Designing a minibinder for a four helix bundle protein from Flavobacteriaceae

The starting design is a 70-residue helical minibinder that lays its first and third helices against the target, a four helix bundle protein from Flavobacteriaceae. Every complex described here is a computed model, and every outcome is a prediction drawn from such models, not a measurement.

Target sequence: MSLVTDIYKEVKIFPSDELYALTSQIKRSATSIPSNIAEGYGREGTKDYLRFLNIALSSLFELQTQIEIAHNLKFLKEENFNKLYENTREIERMFTSFIKKINV

Starting design: DAHEELKNFFRRVKNYAKNHGGSPEFKSYLEKAAAETEELEKKYGDESEPVALALWALKNYVEGLLLEQQ

Modelled complex:
Amino acid sequence: MSLVTDIYKEVKIFPSDELYALTSQIKRSATSIPSNIAEGYGREGTKDYLRFLNIALSSLFELQTQIEIAHNLKFLKEENFNKLYENTREIERMFTSFIKKINV
Amino acid sequence: DAHEELKNFFRRVKNYAKNHGGSPEFKSYLEKAAAETEELEKKYGDESEPVALALWALKNYVEGLLLEQQ
């Protein structure tokens, strides 16, 4: 199951008063990651791609912070937080490895 | 090749979403697009790290759009 699907599934059980706050923020950050990678992939030249990859990486860091906040507020069980966070770390490692390879 | 096929796929979905987002046909289109991402992953999933990242992104992009339709 994909990161975005897992995120949408996990935020469903958040308190309803977070619907337009933390819940919406997490969903936005999660969907911004693949959108920016895909946008960059269609661009000519590595400089444009690198720009979009850095935007996606910033969204990934935002997501990590937001799920840490959700965890600290007890909205996520420890097991579910660990699974989500590790998934974001795997994606982060792919990003940093690839950016290093195309960055001089 | 993998690069051209993935690039053309992303362009098609992005353009469809821009031109037909909110239409009753959009969800059905996205379901077909999601199935296509699975086929592309089978075909090109082992090609290279850049292709694998692009496939991950296209799959999650389409799934994100589909989740917004629910």

Helix 3 supplies most of the interface. Its Pro50, Leu53, Trp56 and Ala57 cover a hydrophobic patch that includes target Pro34, Ile37, Ile91, Met94 and Phe98, while its Asn60 and Glu63 hydrogen bond to the target's N-terminal end. From helix 1, His3 and Leu6 meet target Tyr41, and Phe10 lies over target Ala38 and Glu39. Binder Lys7, Lys14 and Glu49 form salt bridges with target Glu44, Glu39 and Lys101, respectively. Each step mutates the best design so far, the incumbent, and is compared with it.

1. What does Leu53Phe, in binder helix 3, do to the design? It ranks about the same, and the starting design stays. Leucine touches target Ile37, Met94 and Phe98, and the ring keeps these while adding Phe95. Binder Trp56, however, loses target Pro34, so gain and loss may cancel.

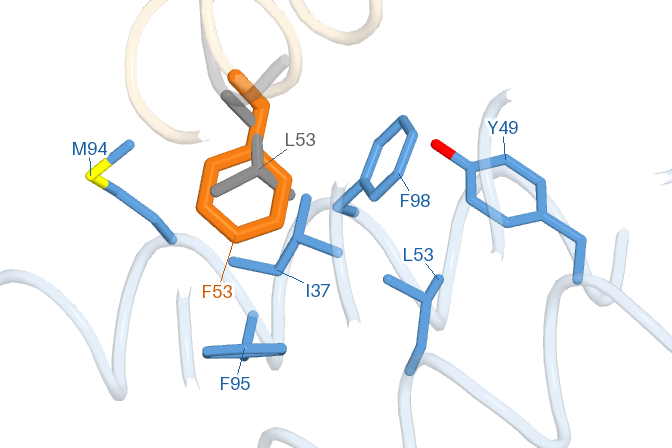
Leu53Phe among target Ile37, Met94, Phe95 and Phe98, with the old side chain gray, the new one orange and target residues blue. Each close-up shows one of several predicted models, with close polar atoms joined by dashes; some don't hold up in repeat predictions, and the text doesn't count them.

2. How does Ala57Val, a turn further along helix 3, fare? It is predicted to bind far worse and is dropped. The alanine methyl rests against target Pro34 and Ile37, whereas with valine the model finds no reliable placement for the binder. The likely reason is that the helices approach too closely here to admit a branched side chain.

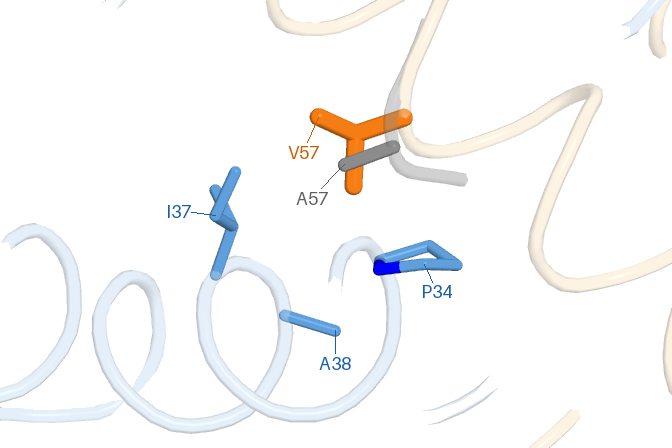
Ala57Val beside target Pro34, Ile37 and Ala38.

3. What follows from Leu6Gln, which puts a polar side chain in helix 1? Predicted affinity is essentially unchanged, so leucine stays. Both residues lean on target Tyr41, and glutamine also hydrogen bonds to it. Elsewhere, binder Glu68 gains a hydrogen bond to target Tyr8. Such bonds may only repay the cost of taking polar groups away from water.

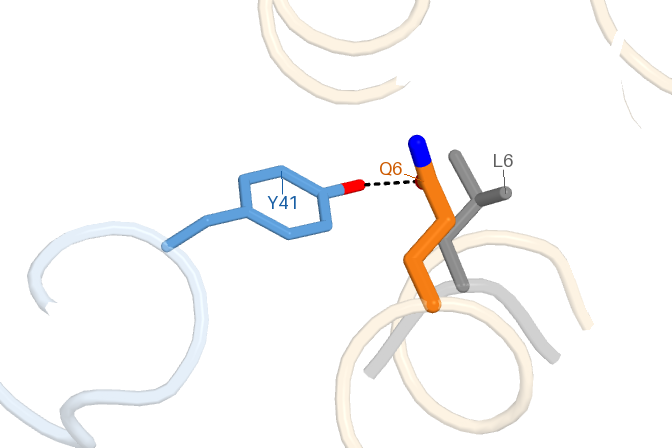
Leu6Gln next to target Tyr41.

4. Does Leu67Val, near the end of helix 3, move the ranking? Hardly at all, and it is not kept. Leucine touches target Val4 and Tyr8, while the shorter valine touches Thr5 and Tyr8, and binder Asn60 loses its hydrogen bond to target Ser2. This end of the interface seems to tolerate small rearrangements.

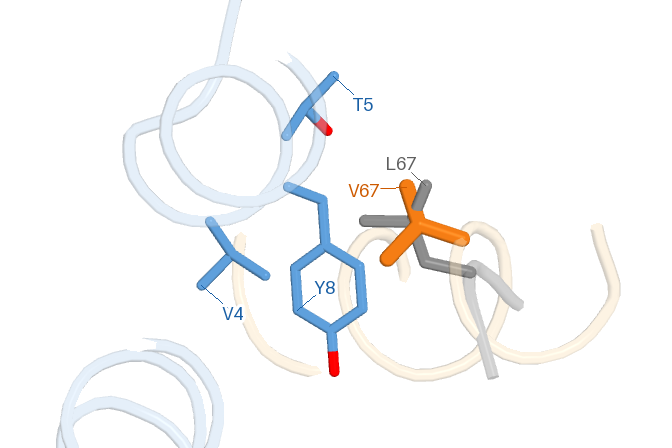
Leu67Val with target Val4, Thr5 and Tyr8.

5. What happens with Asn60Trp, which trades a small amide in helix 3 for a large ring? Predicted affinity increases, and this becomes the incumbent. Asparagine hydrogen bonds to target Ser2 and the backbone of Leu3 and Val4. Tryptophan gives up those bonds, spreads across target Leu3, Val4, Ala30, Ile33, Pro34 and Ile91, and hydrogen bonds to the Ala30 backbone. Binder Trp56 shifts from target Leu3 and Ile33 to Met94 and Phe95, binder Glu49 reaches target Phe98, and binder His3 loses its hydrogen bond to target Tyr41. Burying more nonpolar surface plausibly outweighs the lost bonds.

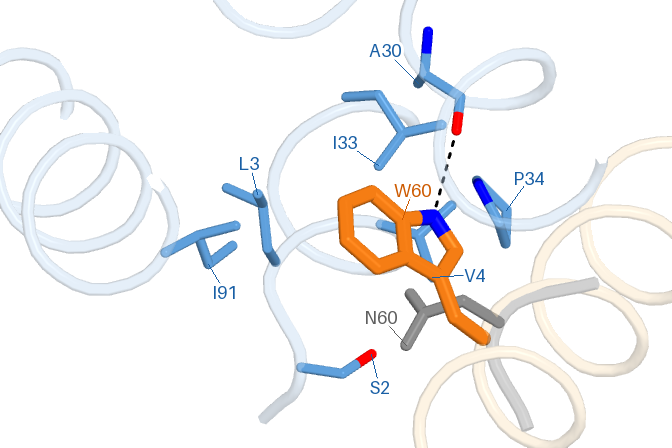
Asn60Trp amid target Ser2, Leu3, Val4, Ala30, Ile33, Pro34 and Ile91.

6. With Trp60 in place, what is the effect of Trp56Ser, one turn away? The design is far less likely to bind, by the model, and Trp56 is retained. Its ring covers target Ile37, Ile91, Met94 and Phe95, and the serine variant cannot be docked with confidence. A small hydroxyl group presumably leaves this hydrophobic patch unfilled.

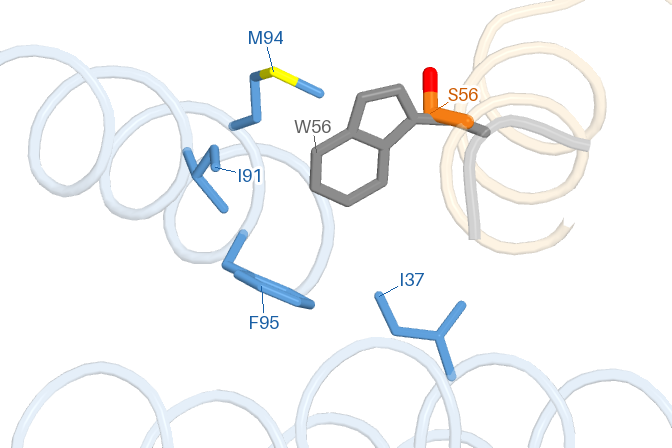
Trp56Ser facing target Ile37, Ile91, Met94 and Phe95.

7. Where does Ala54Gln, also in helix 3, leave the design? It ranks higher, and the mutation is carried forward with Trp60. Alanine reaches only target Tyr41, but glutamine lies against Ala38 as well, and binder His3 regains its hydrogen bond to Tyr41. The glutamine shows no hydrogen bond of its own to the target, so the benefit may come from a snugger fit.

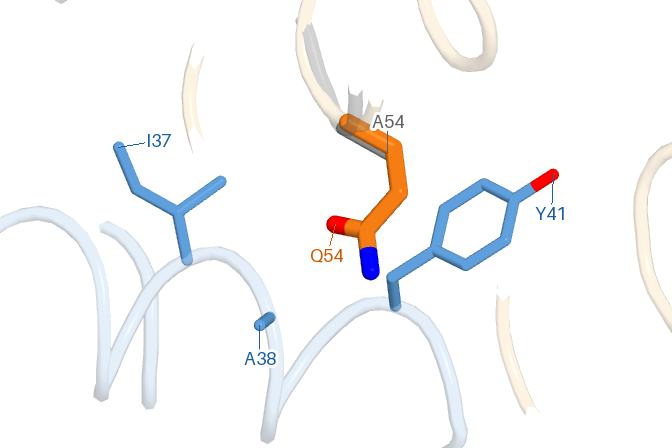
Ala54Gln near target Ile37, Ala38 and Tyr41.

8. And Glu68Tyr, at the tip of helix 3? This variant is predicted to bind worse, so glutamate remains. In the incumbent, Glu68 both touches target Tyr8 and hydrogen bonds to it. Tyrosine stays against Tyr8 and reaches target Lys27, but the bond is gone, which suggests that the carboxylate is worth more here than the added surface.

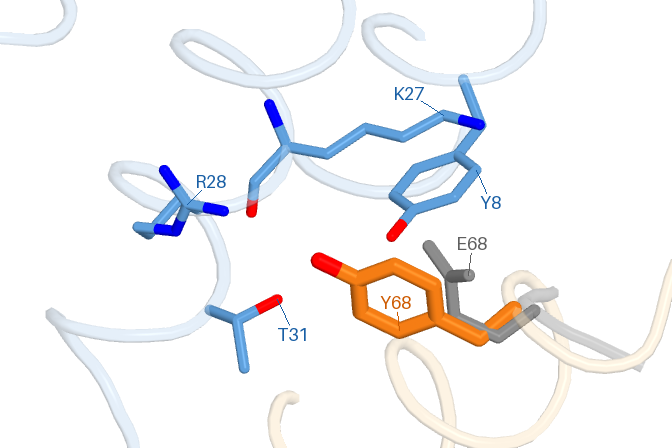
Glu68Tyr with target Tyr8, Lys27, Arg28 and Thr31.

9. What comes of His3Ile/Pro50Asp/Gln54Trp, spanning helices 1 and 3? It ranks far lower and is discarded. In the incumbent, His3 hydrogen bonds to target Tyr41, Pro50 meets target Phe98, and Gln54 lies on target Ala38 and Tyr41. The variant has no dependable bound arrangement. A lost bond, a charge beside a nonpolar ring or excess bulk could each be responsible, and this step cannot separate them.

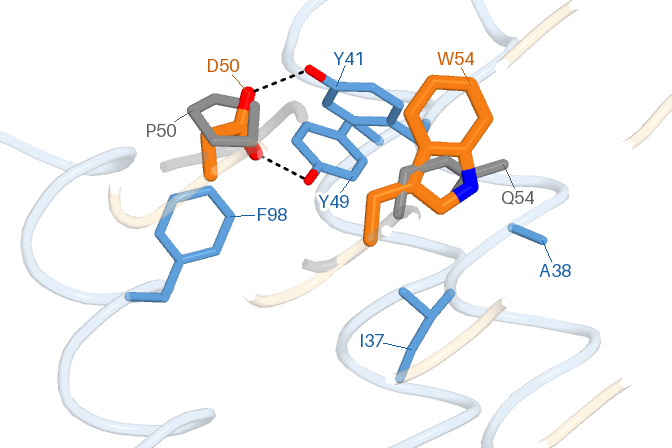
Pro50Asp/Gln54Trp with target Ile37, Ala38, Tyr41, Tyr49 and Phe98.

10. How does the model respond to Phe10Ser in helix 1? Predicted affinity decreases, and the incumbent stands. Phenylalanine covers target Ala38 and Glu39, whereas serine only grazes Ala38. Binder Lys7 picks up a contact with target Tyr41, but that apparently cannot replace the broad face of the ring.

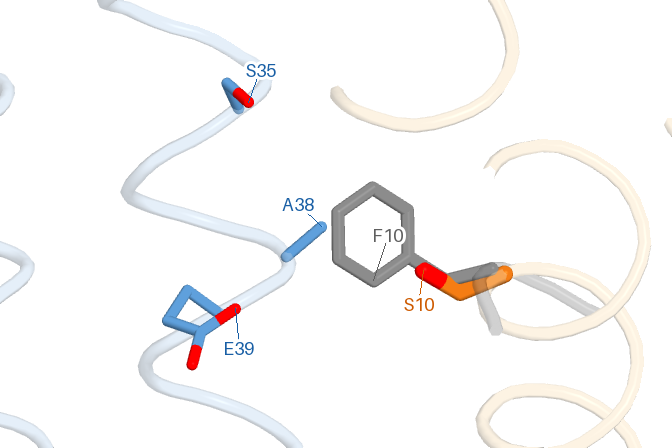
Phe10Ser opposite target Ser35, Ala38 and Glu39.

11. What about Gln54Arg, a longer and positively charged side chain in helix 3? It is predicted to bind far worse, so glutamine stays. In place of glutamine's fit against target Ala38 and Tyr41, the model offers no trustworthy complex. Arginine may be too long for the space, or its charge too costly to bury.

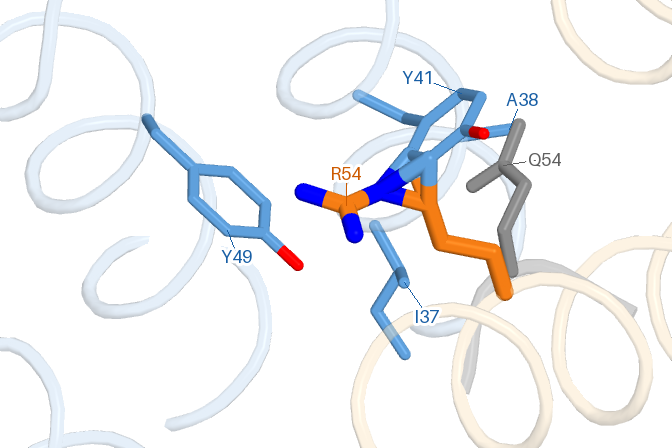
Gln54Arg beside target Ile37, Ala38, Tyr41 and Tyr49.

12. How does Leu53Met/Trp56Leu/Tyr61Met, a set of hydrophobic replacements along helix 3, compare? It ranks worse, and none is kept. Met53 exchanges target Ile37 for Phe95 while holding Met94 and Phe98. Leu56 retains only target Met94 from the tryptophan's patch, and Met61 scarcely reaches target Pro34, on which the tyrosine rests. Binder Lys7 gains target Tyr41. Losing Trp56 is a plausible cause, given step 6, but the other mutations may contribute.

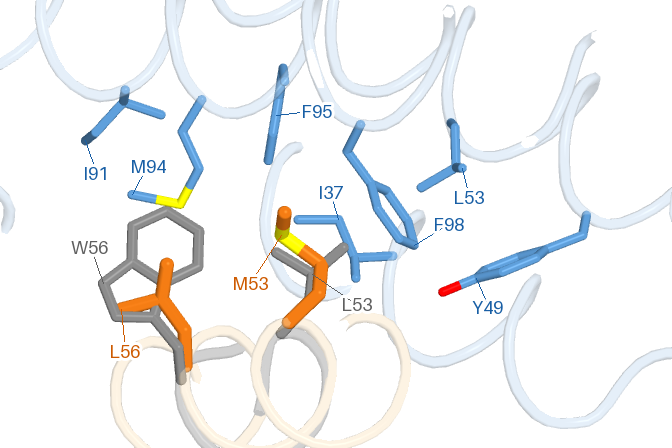
Leu53Met/Trp56Leu against target Ile37, Ile91, Met94, Phe95 and Phe98.

13. What does Lys32Asn/Pro50Ala/Trp60Gln, in helices 2 and 3, bring? The design is more likely to bind, by the model, and all three mutations enter the incumbent. Position 32, in helix 2, has no lasting target contact before or after, and Ala50 touches target Phe98 as proline does. Gln60 gives up much of the tryptophan's nonpolar contact but stays on target Pro34 and, like the original asparagine, hydrogen bonds to target Ser2 and the backbone of Leu3 and Val4. Binder Trp56 trades target Met94 for Ile33, binder Glu63 leaves target Val4, and binder His3 loses its bond to target Tyr41. The restored polar bonds may help, as may alanine's taste for helices, but no single mutation can be credited.

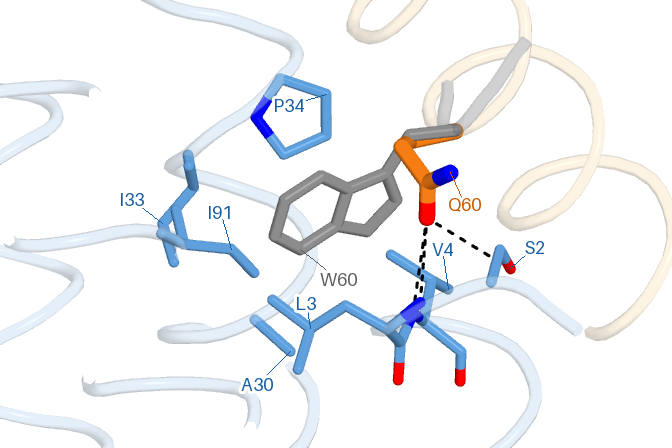
Trp60Gln among target Ser2, Leu3, Val4, Ile33 and Pro34.

14. Does Leu67Tyr, late in helix 3, alter the prediction? The ranking is about level, and leucine is retained. Tyrosine keeps target Thr5 and Tyr8 and swaps Val4 for Lys9. Together with the valine result, this suggests an edge position that cares little about side chain size.

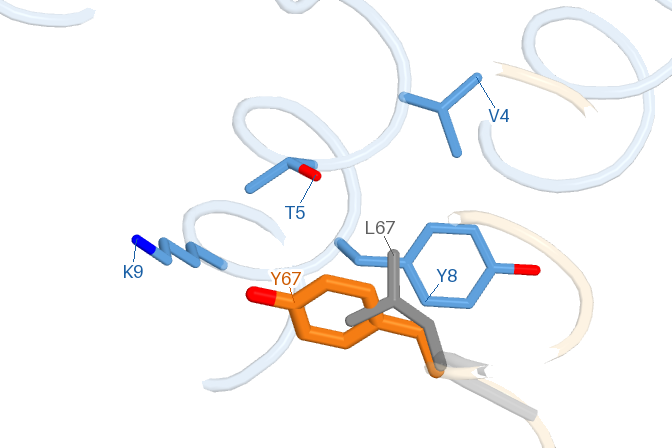
Leu67Tyr alongside target Val4, Thr5, Tyr8 and Lys9.

15. What if helix 3 takes an aromatic ring through Ala57Tyr? Predicted affinity decreases sharply, and alanine stays. Its close fit on target Pro34 and Ile37 gives way to a complex the model cannot settle on. As with valine, crowding is the natural inference.

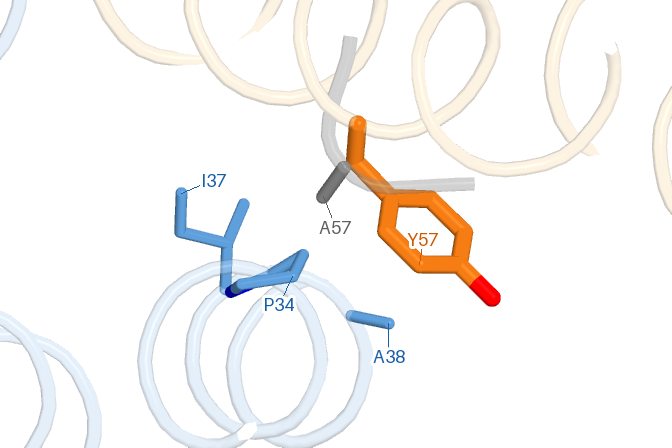
Ala57Tyr facing target Pro34, Ile37 and Ala38.

16. Where does Leu6Arg/Glu49Leu/Ala57Leu, in helices 1 and 3, land? It ranks far worse and is set aside. Beforehand, Leu6 touches target Tyr41, Glu49 meets target Phe98 and forms a salt bridge with Lys101, and Ala57 sits on target Pro34 and Ile37. Afterwards, the binder's placement is uncertain. Enlarging position 57 could be enough, judging by valine and tyrosine, though the lost salt bridge and the new charge may also matter.

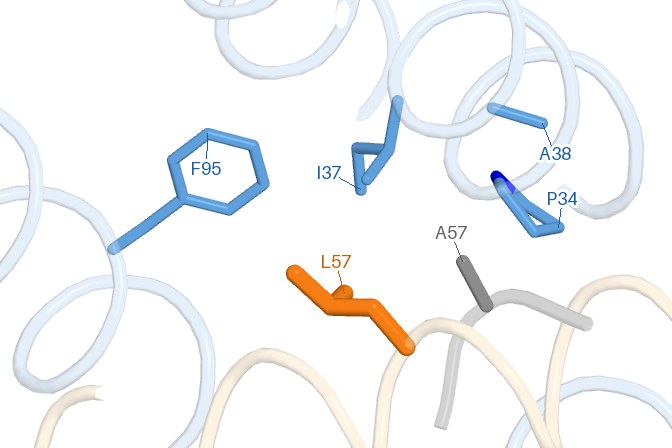
Ala57Leu with target Pro34, Ile37, Ala38 and Phe95.

17. How does His3Tyr, at the start of helix 1, turn out? It is predicted to bind about as well, so histidine remains. Both rings lie against target Tyr41, and tyrosine also touches Gly42 and hydrogen bonds to its backbone. As in step 3, an added hydrogen bond need not raise the ranking.

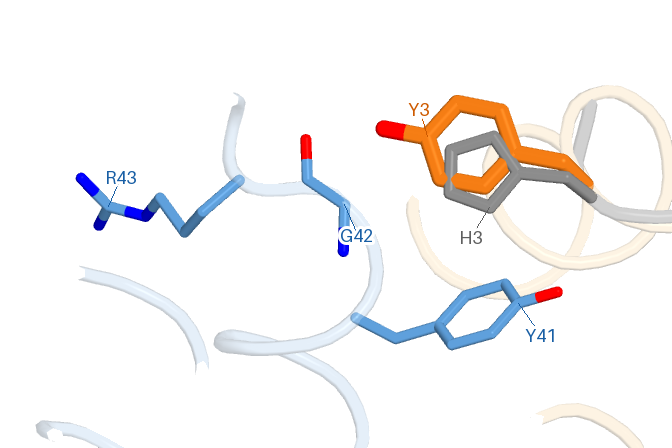
His3Tyr near target Tyr41, Gly42 and Arg43.

18. What is the result of Gln54Phe in helix 3? The design ranks far lower, and glutamine is kept. Phenylalanine touches target Ala38 and Tyr41 just as glutamine does, while Tyr41 gains a hydrogen bond from binder His3 and a contact with binder Lys7. These contacts do not explain the drop, though a rigid ring may fit less comfortably than a slim, flexible chain.

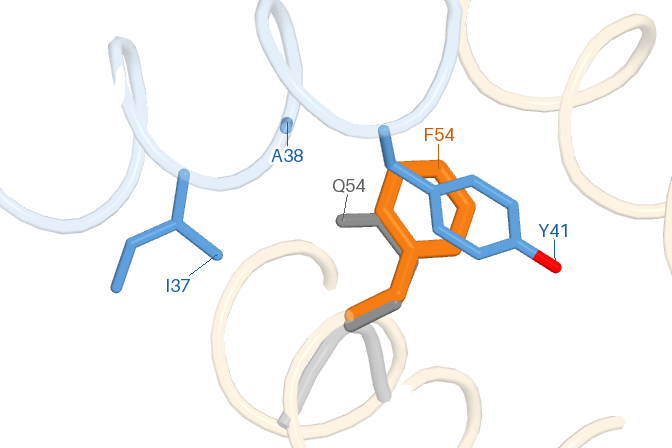
Gln54Phe against target Ile37, Ala38 and Tyr41.

The best design overall comes from step 13. It carries Lys32Asn/Pro50Ala/Ala54Gln/Asn60Gln relative to the start and is predicted to bind far better, with a confidently modeled interface.

Final design: DAHEELKNFFRRVKNYAKNHGGSPEFKSYLENAAAETEELEKKYGDESEAVALQLWALKQYVEGLLLEQQ

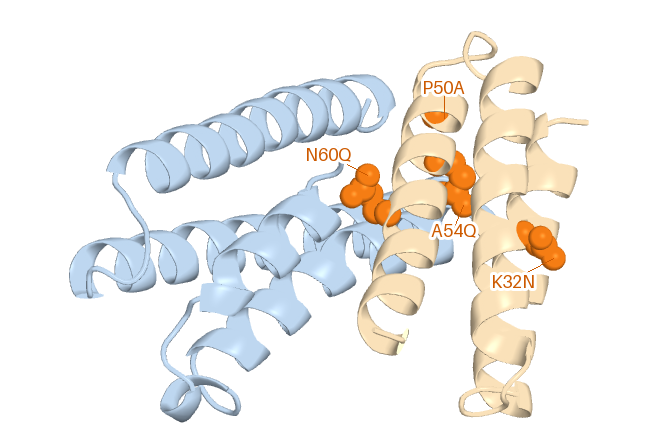
The final complex, with the target pale blue, the binder pale orange and the side chains that differ from the start as orange spheres.

So what does this target want from a binder? The predictions favor a helix 3 with a large aromatic, Trp56, over target Ile33, Ile37 and Ile91, next to a very small residue, Ala57, against target Pro34 and Ile37. Binder position 53 accepts leucine or phenylalanine, and glutamine does best of the residues tried at 54, beside target Ala38 and Tyr41. At binder position 60, tryptophan outranks asparagine, while the best combination uses glutamine to bond with the target's N-terminal backbone.

Around this center, the predictions favor keeping binder Phe10 over target Ala38 and Glu39 and binder Glu68 bonded to target Tyr8, with more freedom at binder positions 3, 6 and 67. They argue against enlarging Ala57, shrinking Trp56 or Phe10, and putting arginine or an aromatic ring at position 54.